A tyrosine on one of the target's helices lies at the heart of this binding site, between a hydrophobic patch and a polar stretch rich in glutamine, glutamate and arginine. The target is a type III secretion system chaperone from Citrobacter, and the binder is an antibody Fv. Every structure and binding effect here comes from prediction rather than measurement.

Target: MKYINSINMLLSDLGKYIDCKDLTLNNNGSTFVFLSDMLFSFILSDEDENYQRELICIIHIAPLPKRNDEISRNLLIQLLQGNHAWSNTGGGILGFDDQTGFICLSLRLNPLQQTTEIFSAKIARLYQIASEYKSRLAVENSTAVTHY

Starting antibody: VH: DVQLQESGPSLVKPSQTLSLTCSVTGDSRIRNNLSWIRKFPGNRLEYMGYVLFGVYIYYNPSLKSRISITRDTSKNQYYLDLNSVTTEDTATYYCANFKGEYWGQGTLVTVSA VL: DIVLTQSPATLSVTPGNSVSLSCRASQSIWSSVHWYQQKSHESPRLLIKAASILMSGIPSRFSGSGSGTDFTLSINSVETEDFGMYFCQQSNSPPYTFGGGTKLEIK

In silico complex, binder last:
Amino acid sequence: MKYINSINMLLSDLGKYIDCKDLTLNNNGSTFVFLSDMLFSFILSDEDENYQRELICIIHIAPLPKRNDEISRNLLIQLLQGNHAWSNTGGGILGFDDQTGFICLSLRLNPLQQTTEIFSAKIARLYQIASEYKSRLAVENSTAVTHY
Amino acid sequence: DVQLQESGPSLVKPSQTLSLTCSVTGDSRIRNNLSWIRKFPGNRLEYMGYVLFGVYIYYNPSLKSRISITRDTSKNQYYLDLNSVTTEDTATYYCANFKGEYWGQGTLVTVSA
Amino acid sequence: DIVLTQSPATLSVTPGNSVSLSCRASQSIWSSVHWYQQKSHESPRLLIKAASILMSGIPSRFSGSGSGTDFTLSINSVETEDFGMYFCQQSNSPPYTFGGGTKLEIK
């Protein structure tokens, strides 16, 4: 209850900046919003061994390039370099979601330790980083992969 | 239906603060993600900084200690302050949305004694 | 800072002919380059995003290509309304930077 209330306060404030009224967790403890051309997902984690729950924030950047291509060595190195010591991910993690086929940027937060302003700034930073990766990947994703 | 408009003085004296306003209307996804860009005589463009979601601010390191970008809490105006200006700050100043899809008309600011 | 070098500085062309404008980055910026047109007394106008994606409302005679460090804006059959300045801009990493511009003028 305290986690859901805290998260809904954080999401409501974010909603003011992105013109999404009623941005709150659904009955499954998750929600999503499109911001520009990217999907943002918010998921309340299960309780861990220490009775703690986290808010998982996920930005879906772009599909992974064609699977029968040799994955560009430079693309994979760039993603790994971004993750190295969190040097270019804003404290988040670049990854691949096999269920959606998307390269994602995700961040785990303690919702009880966030102010609404700090939370919204963290999401804005993730948006900025994700936008940079999306532009980098645009040519790699411009080939005819229309029947995916 | 998206509109951006710069306003402020056209003449500023050296060592003073240059202060500009950007008024923004339209889609909140456009109006909450704003950039300031200036064009010098001789057609050189400089990206000065930006604000995302109304709260996350980036400043170009070349302007670091002189620049301030702020927002009115009523949400439709952004402010640019540039301190301690010199004649080298003479430029046309633009506000634009972060993705560069919409630009204001620009305002020429001359720094001269 | 990532330096973008545009060439030529000035390009004179007779309407109806095709041209190519060059933008070269000081390091790889992948496809994170955007092309703007600025006519006299107007604001910049975004033509091409992410190297090759044509913006809505921009004539199909405009196209962009390249990745890594070398990028090209092509105009097939230049029209009189196309004369003006063209700038490339990178969004690979802050500070975002612009090229020095290419002036397209009537021959």

Numbering is sequential along each chain. Antibody residues are marked heavy or light; the rest, including that tyrosine, Tyr127, are the target's. Each step mutates the template, meaning the best design so far.

Heavy Ser28 rests against Asp19 and heavy Tyr50 against Gln128, while light Asn92 and Tyr96 hydrogen-bond to Arg136 and Glu132 respectively. Do heavy Ser28Gly and Tyr50Met, with light Asn92Arg and Tyr96Leu, leave binding intact?

Result: No, predicted binding is severely impaired, and no reliable pose emerges. Lost hydrogen bonds and an arginine facing Arg136 are plausible causes, but cannot be separated.

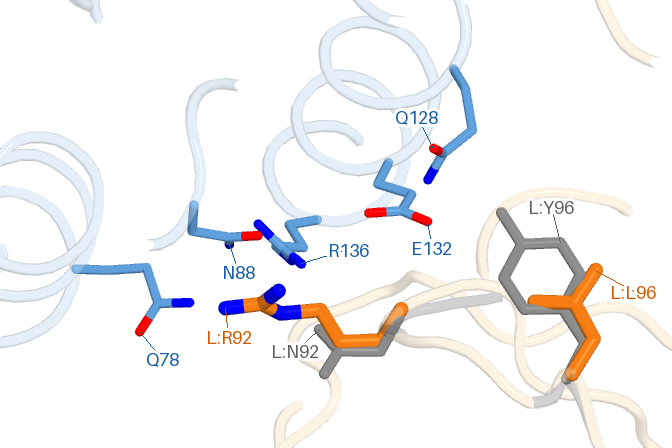
Light Asn92Arg and Tyr96Leu overlaid on the template's pose near Arg136 and Glu132, with old side chains gray, new ones orange and target residues blue. These views use one predicted model apiece and draw its polar contacts as dashes; the description keeps to bonds found in a majority of the models.

Light Pro94 lies against Glu132. Would the light Pro94Asp variant bind less well than the template?

Result: Yes, far less well, the prediction says, with no dependable pose. A carboxylate beside Glu132 probably brings charge repulsion.

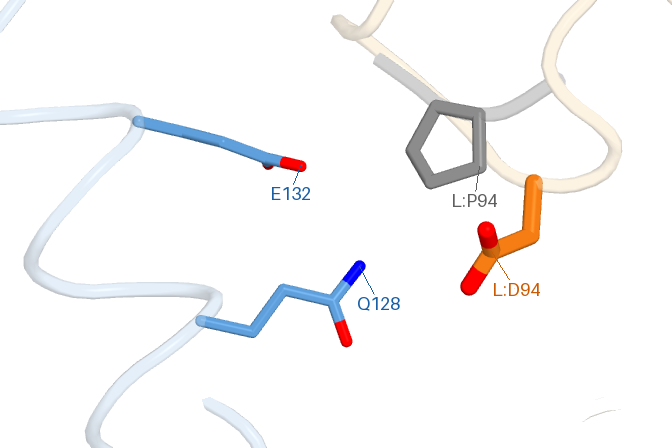
Light Pro94Asp with Gln128 and Glu132.

Take the same proline beside Glu132. Light Pro94Arg would impair recognition of the target: true?

Result: Not true; predicted recognition improves, and this becomes the template. The arginine packs against Gln128, light Tyr96 gains a hydrogen bond to Gln128, and heavy Arg29 gains one to the Phe34 backbone. Positive charge plausibly suits the neighborhood of Glu132, although no salt bridge appears.

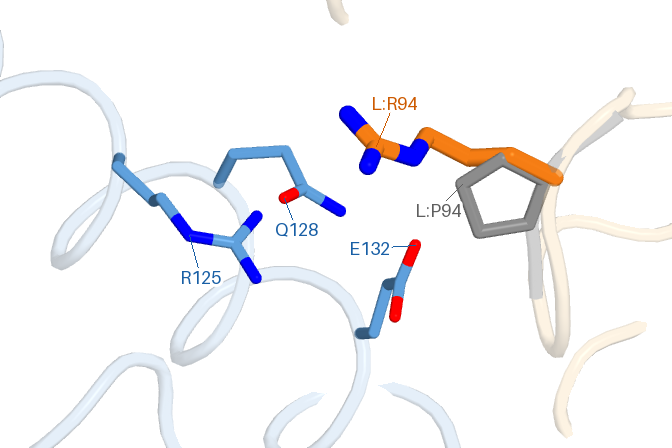
Light Pro94Arg with Arg125, Gln128 and Glu132.

Heavy Asn32 hydrogen-bonds to the backbone of Tyr17, a residue heavy Gly54 grazes. Light His34 brushes Ser135, and light Tyr96 bonds to Gln128 and Glu132. Does combining heavy Asn32Arg and Gly54Glu with light His34Leu and Tyr96Gln outperform the template?

Result: No, it underperforms badly in the model, with no convincing pose. Larger side chains may crowd Tyr17, and glutamine may fall short of the tyrosine's partners.

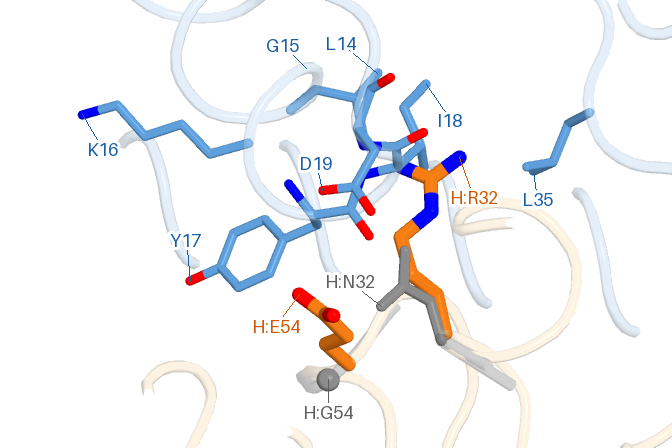
Heavy Asn32Arg and Gly54Glu overlaid on the template's pose near Tyr17, Ile18 and Asp19.

Light Ile53 only skims Ala138. Which way does light Ile53Thr shift affinity?

Result: Neither way; predicted affinity is about the same, and the template stays. Threonine makes no lasting contact, suggesting a peripheral position. Elsewhere, heavy Asn32 and Phe53 settle against Tyr17, while heavy Arg29 loses its bond to Phe34.

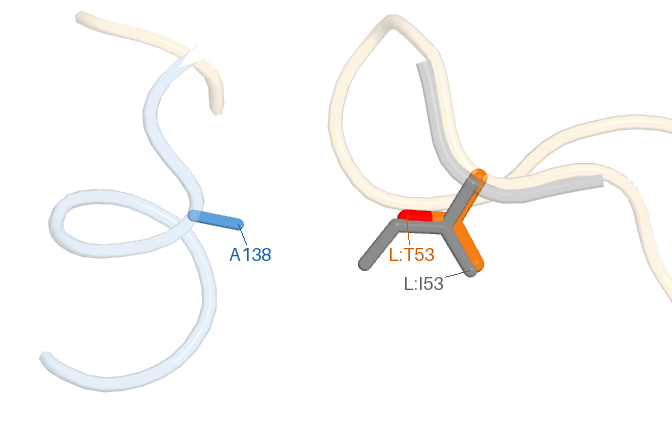
Light Ile53Thr with Ala138.

Heavy Arg29 lies along Phe34, Leu35 and Ser36, and heavy Asn32 bonds to the Tyr17 backbone. Heavy Phe98 meets Tyr127, and light Arg94 meets Gln128. Does binding survive heavy Arg29Ile, Asn32Gly and Phe98Tyr with light Arg94Asp?

Result: No, modelled binding suffers greatly, and the pose is uncertain. Aspartate at light 94 is a likely contributor, having already fared poorly alone.

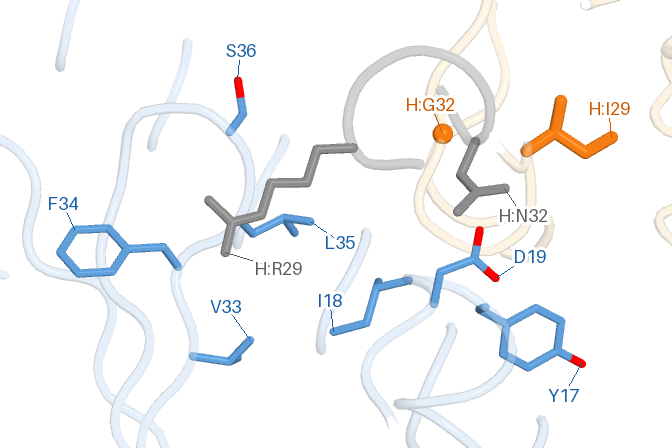
Heavy Arg29Ile and Asn32Gly overlaid on the template's pose near Tyr17, Phe34 and Leu35.

Heavy Phe53 nestles among Ile18, Leu35, Ile123, Ala124 and Tyr127. Heavy Leu52 and light Arg94 and Tyr96 all contact Gln128, the tyrosine also reaching Glu132. Would heavy Leu52Asn and Phe53His, with light Arg94Thr and Tyr96Asn, bind less well?

Result: Yes, much less well by prediction, with no trustworthy pose. Polar histidine probably suits that greasy pocket poorly, though the other mutations may share the blame.

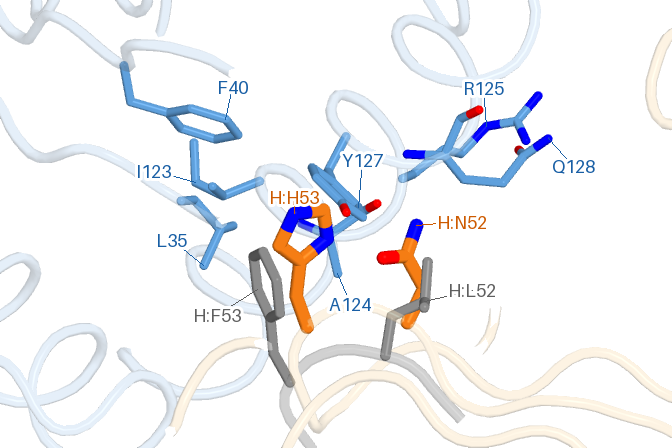
Heavy Phe53His and Leu52Asn overlaid on the template's pose near Leu35, Ile123, Tyr127 and Gln128.

Heavy Lys99 forms a salt bridge with Asp37, light Ser32 and Asn92 hydrogen-bond to Arg136, and light Ala50 grazes Ser135 and Ala138. Heavy Lys99Ser with light Ser32Asn, Ala50Met and Asn92Tyr would impair recognition: true?

Result: True; computed recognition falls sharply, leaving no settled pose. Three light-chain side chains grow around Ser135 and Arg136, so crowding is a reasonable guess.

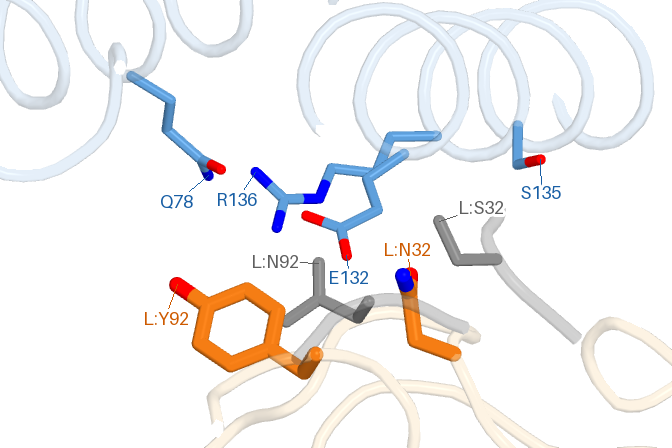
Light Asn92Tyr and Ser32Asn with Ser135 and Arg136.

Heavy Tyr56 covers Ala124 and Arg125. Is it correct that heavy Tyr56Met outperforms the template?

Result: No, it is predicted to underperform. Methionine keeps both partners and adds Gln128, while heavy Arg29 loses its bond to Phe34. A flat, rigid ring may fit this helix face better than a flexible chain.

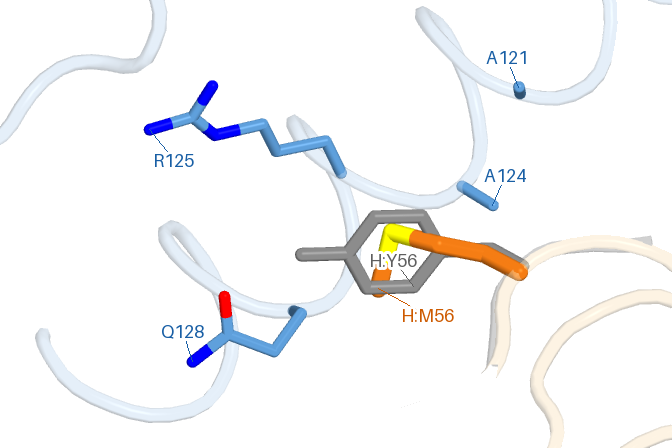
Heavy Tyr56Met with Ala124, Arg125 and Gln128.

Heavy Ser28 bonds to the Ile18 backbone, heavy Asn33 brushes Tyr127, and heavy Tyr56 covers Ala124 and Arg125. Light Ser31 bonds to the Val139 backbone. Where do heavy Ser28Gly, Asn33Asp and Tyr56Phe with light Ser31His send affinity?

Result: Downward; expected affinity drops steeply, and no firm pose is found. Three hydroxyls disappear together, which may cost hydrogen bonds, but no single cause is isolated.

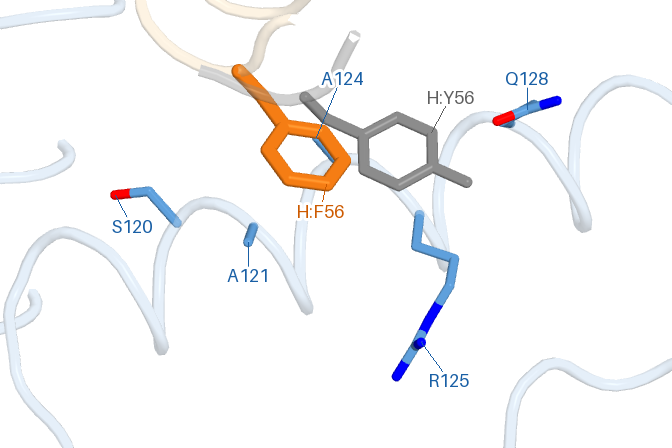
Heavy Tyr56Phe with Ala124, Arg125 and Gln128.

Heavy Arg31 pairs with Asp19, while heavy Arg29, heavy Asn32 and light Ser31 bond to the backbones of Phe34, Tyr17 and Val139 respectively. Do heavy Arg29Phe, Arg31Lys and Asn32Tyr with light Ser31Asp leave binding intact?

Result: No, predicted binding weakens. The new phenylalanine rests on Leu35 and Ser36, the tyrosine rests on Tyr17, and the lysine hardly reaches Asp19. Light Asp31 bonds to Arg136, backbone to backbone, and light Ser91 to Ser135, apparently too little to repay the lost polar contacts.

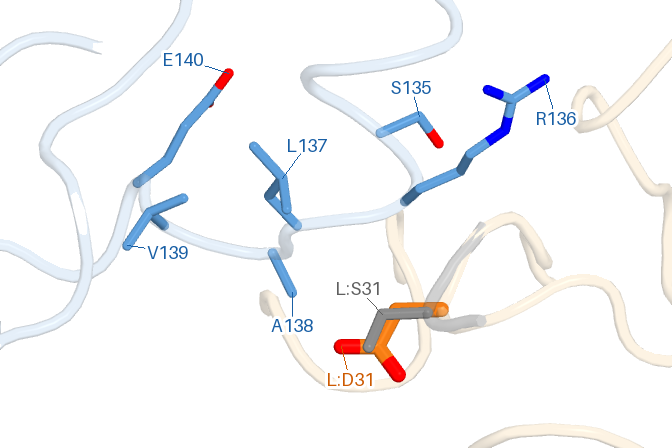
Light Ser31Asp with Arg136, Ala138 and Val139.

Light Ser32 hydrogen-bonds to the Arg136 backbone. Would light Ser32Tyr bind less well than the template?

Result: Yes, far less well in the model, which finds no reliable pose. So close to the target's backbone, there is probably no room for a ring.

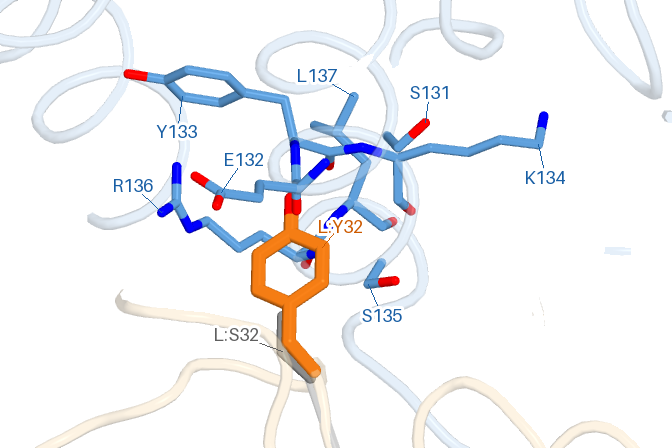
Light Ser32Tyr overlaid on the template's pose near Ser135 and Arg136.

Heavy Phe98 meets Tyr127, and heavy Lys99 pairs with Asp37. Light Ser52 grazes Asn141, and light Ser91 grazes Glu132 and Ser135. Heavy Phe98Tyr and Lys99Leu with light Ser52Tyr and Ser91Asn would impair recognition: true?

Result: Not true; predicted recognition improves, and all four enter the template. Heavy Tyr98 stays on Tyr127, and heavy Leu99 merely touches Asp37. Light Tyr52 spreads over Ala138, Val139 and Glu140, light Asn91 hydrogen-bonds to Ser135, and light Ala50 packs there too. These gains seem to outweigh losing the salt bridge and hydrogen bonds from heavy Ser28, heavy Arg29 and light Tyr96 (to Gln128).

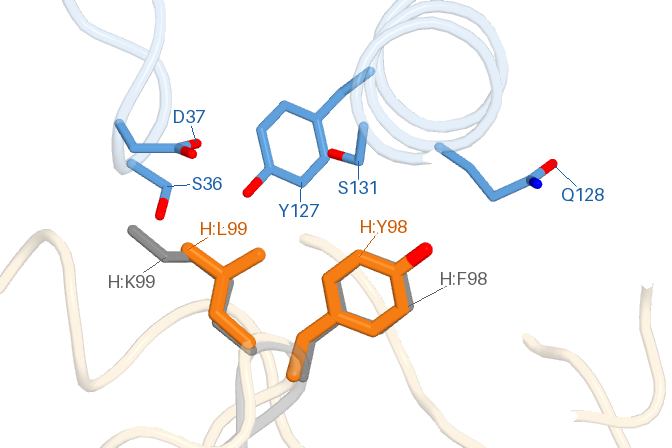
Heavy Lys99Leu and Phe98Tyr with Asp37, Tyr127 and Gln128.

Heavy Ile30 has no persistent target contact. Is it correct that heavy Ile30Pro outperforms the template?

Result: No, computed performance is on par, and the template stays. Proline makes no steady contact either, and the loop appears to tolerate it.

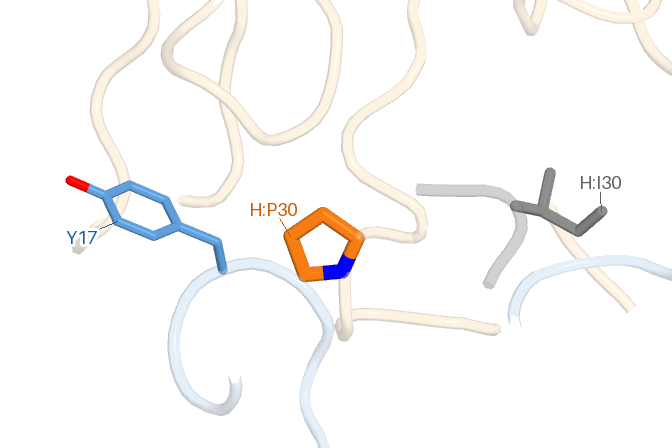
Heavy Ile30Pro near Tyr17, with the old binder overlaid on the new pose.

Heavy Asn33 brushes Ser36 and Tyr127, light Ser32 bonds to the Arg136 backbone, and light Val33 and Ile53 have no steady partner. Which way do heavy Asn33Asp and light Ser32Ala, Val33Leu and Ile53Thr shift affinity?

Result: Upward; predicted affinity rises, and all four are kept. Light Ala32 packs against Ser135 and Arg136, suggesting that smallness matters more here than the hydroxyl. The other three make little or no contact. Heavy Tyr56 gains a hydrogen bond to Gln128, heavy Tyr98 packs against it, and light Trp30 meets Leu75. Credit belongs to the set.

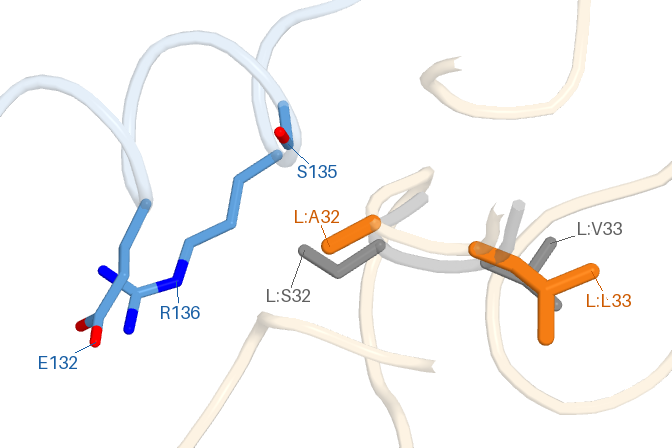
Light Ser32Ala and Val33Leu with Glu132, Ser135 and Arg136.

This design is the best overall, predicted to bind far better than the start, with a confidently modelled interface. It carries heavy Asn33Asp, Phe98Tyr and Lys99Leu, and light Ser32Ala, Val33Leu, Ser52Tyr, Ile53Thr, Ser91Asn and Pro94Arg.

Final antibody: VH: DVQLQESGPSLVKPSQTLSLTCSVTGDSRIRNDLSWIRKFPGNRLEYMGYVLFGVYIYYNPSLKSRISITRDTSKNQYYLDLNSVTTEDTATYYCANYLGEYWGQGTLVTVSA VL: DIVLTQSPATLSVTPGNSVSLSCRASQSIWSALHWYQQKSHESPRLLIKAAYTLMSGIPSRFSGSGSGTDFTLSINSVETEDFGMYFCQQNNSRPYTFGGGTKLEIK

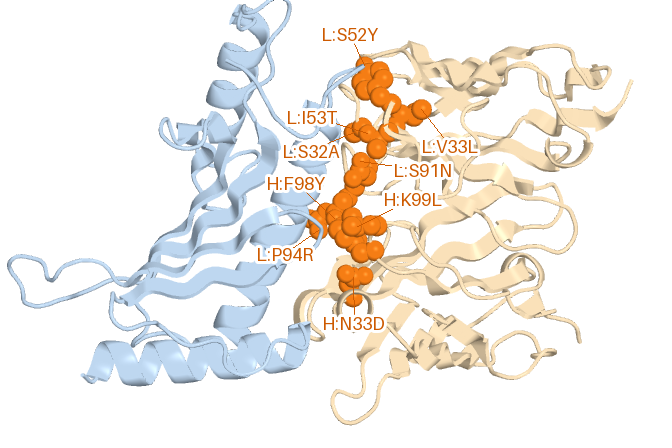
The final complex, target pale blue and binder pale orange, with side chains that differ from the start as orange spheres.

So what does this target want? The predictions favor hydrophobic and aromatic heavy-chain residues around Ala124 and Tyr127: Leu52, Val55, Tyr56, Tyr98 and, in the pocket lined by Ile18, Leu35 and Ile123, Phe53. On the light chain they favor Arg94 at Gln128, hydrogen bonds from Asn91, Asn92 and Tyr96 to Ser135, Arg136 and Glu132, a small residue at 32, and the rings of Trp30 and Tyr52 on the flanks. Single mutations support the preferences at heavy 56 and light 32 and 94; the rest rely on modelled contacts and grouped changes. Heavy 30 and light 53 look tolerant. The predictions argue against aspartate at light 94, bulk at light 32 and methionine at heavy 56, and, less directly, against stripping several hydrogen bonds without adding packing in return.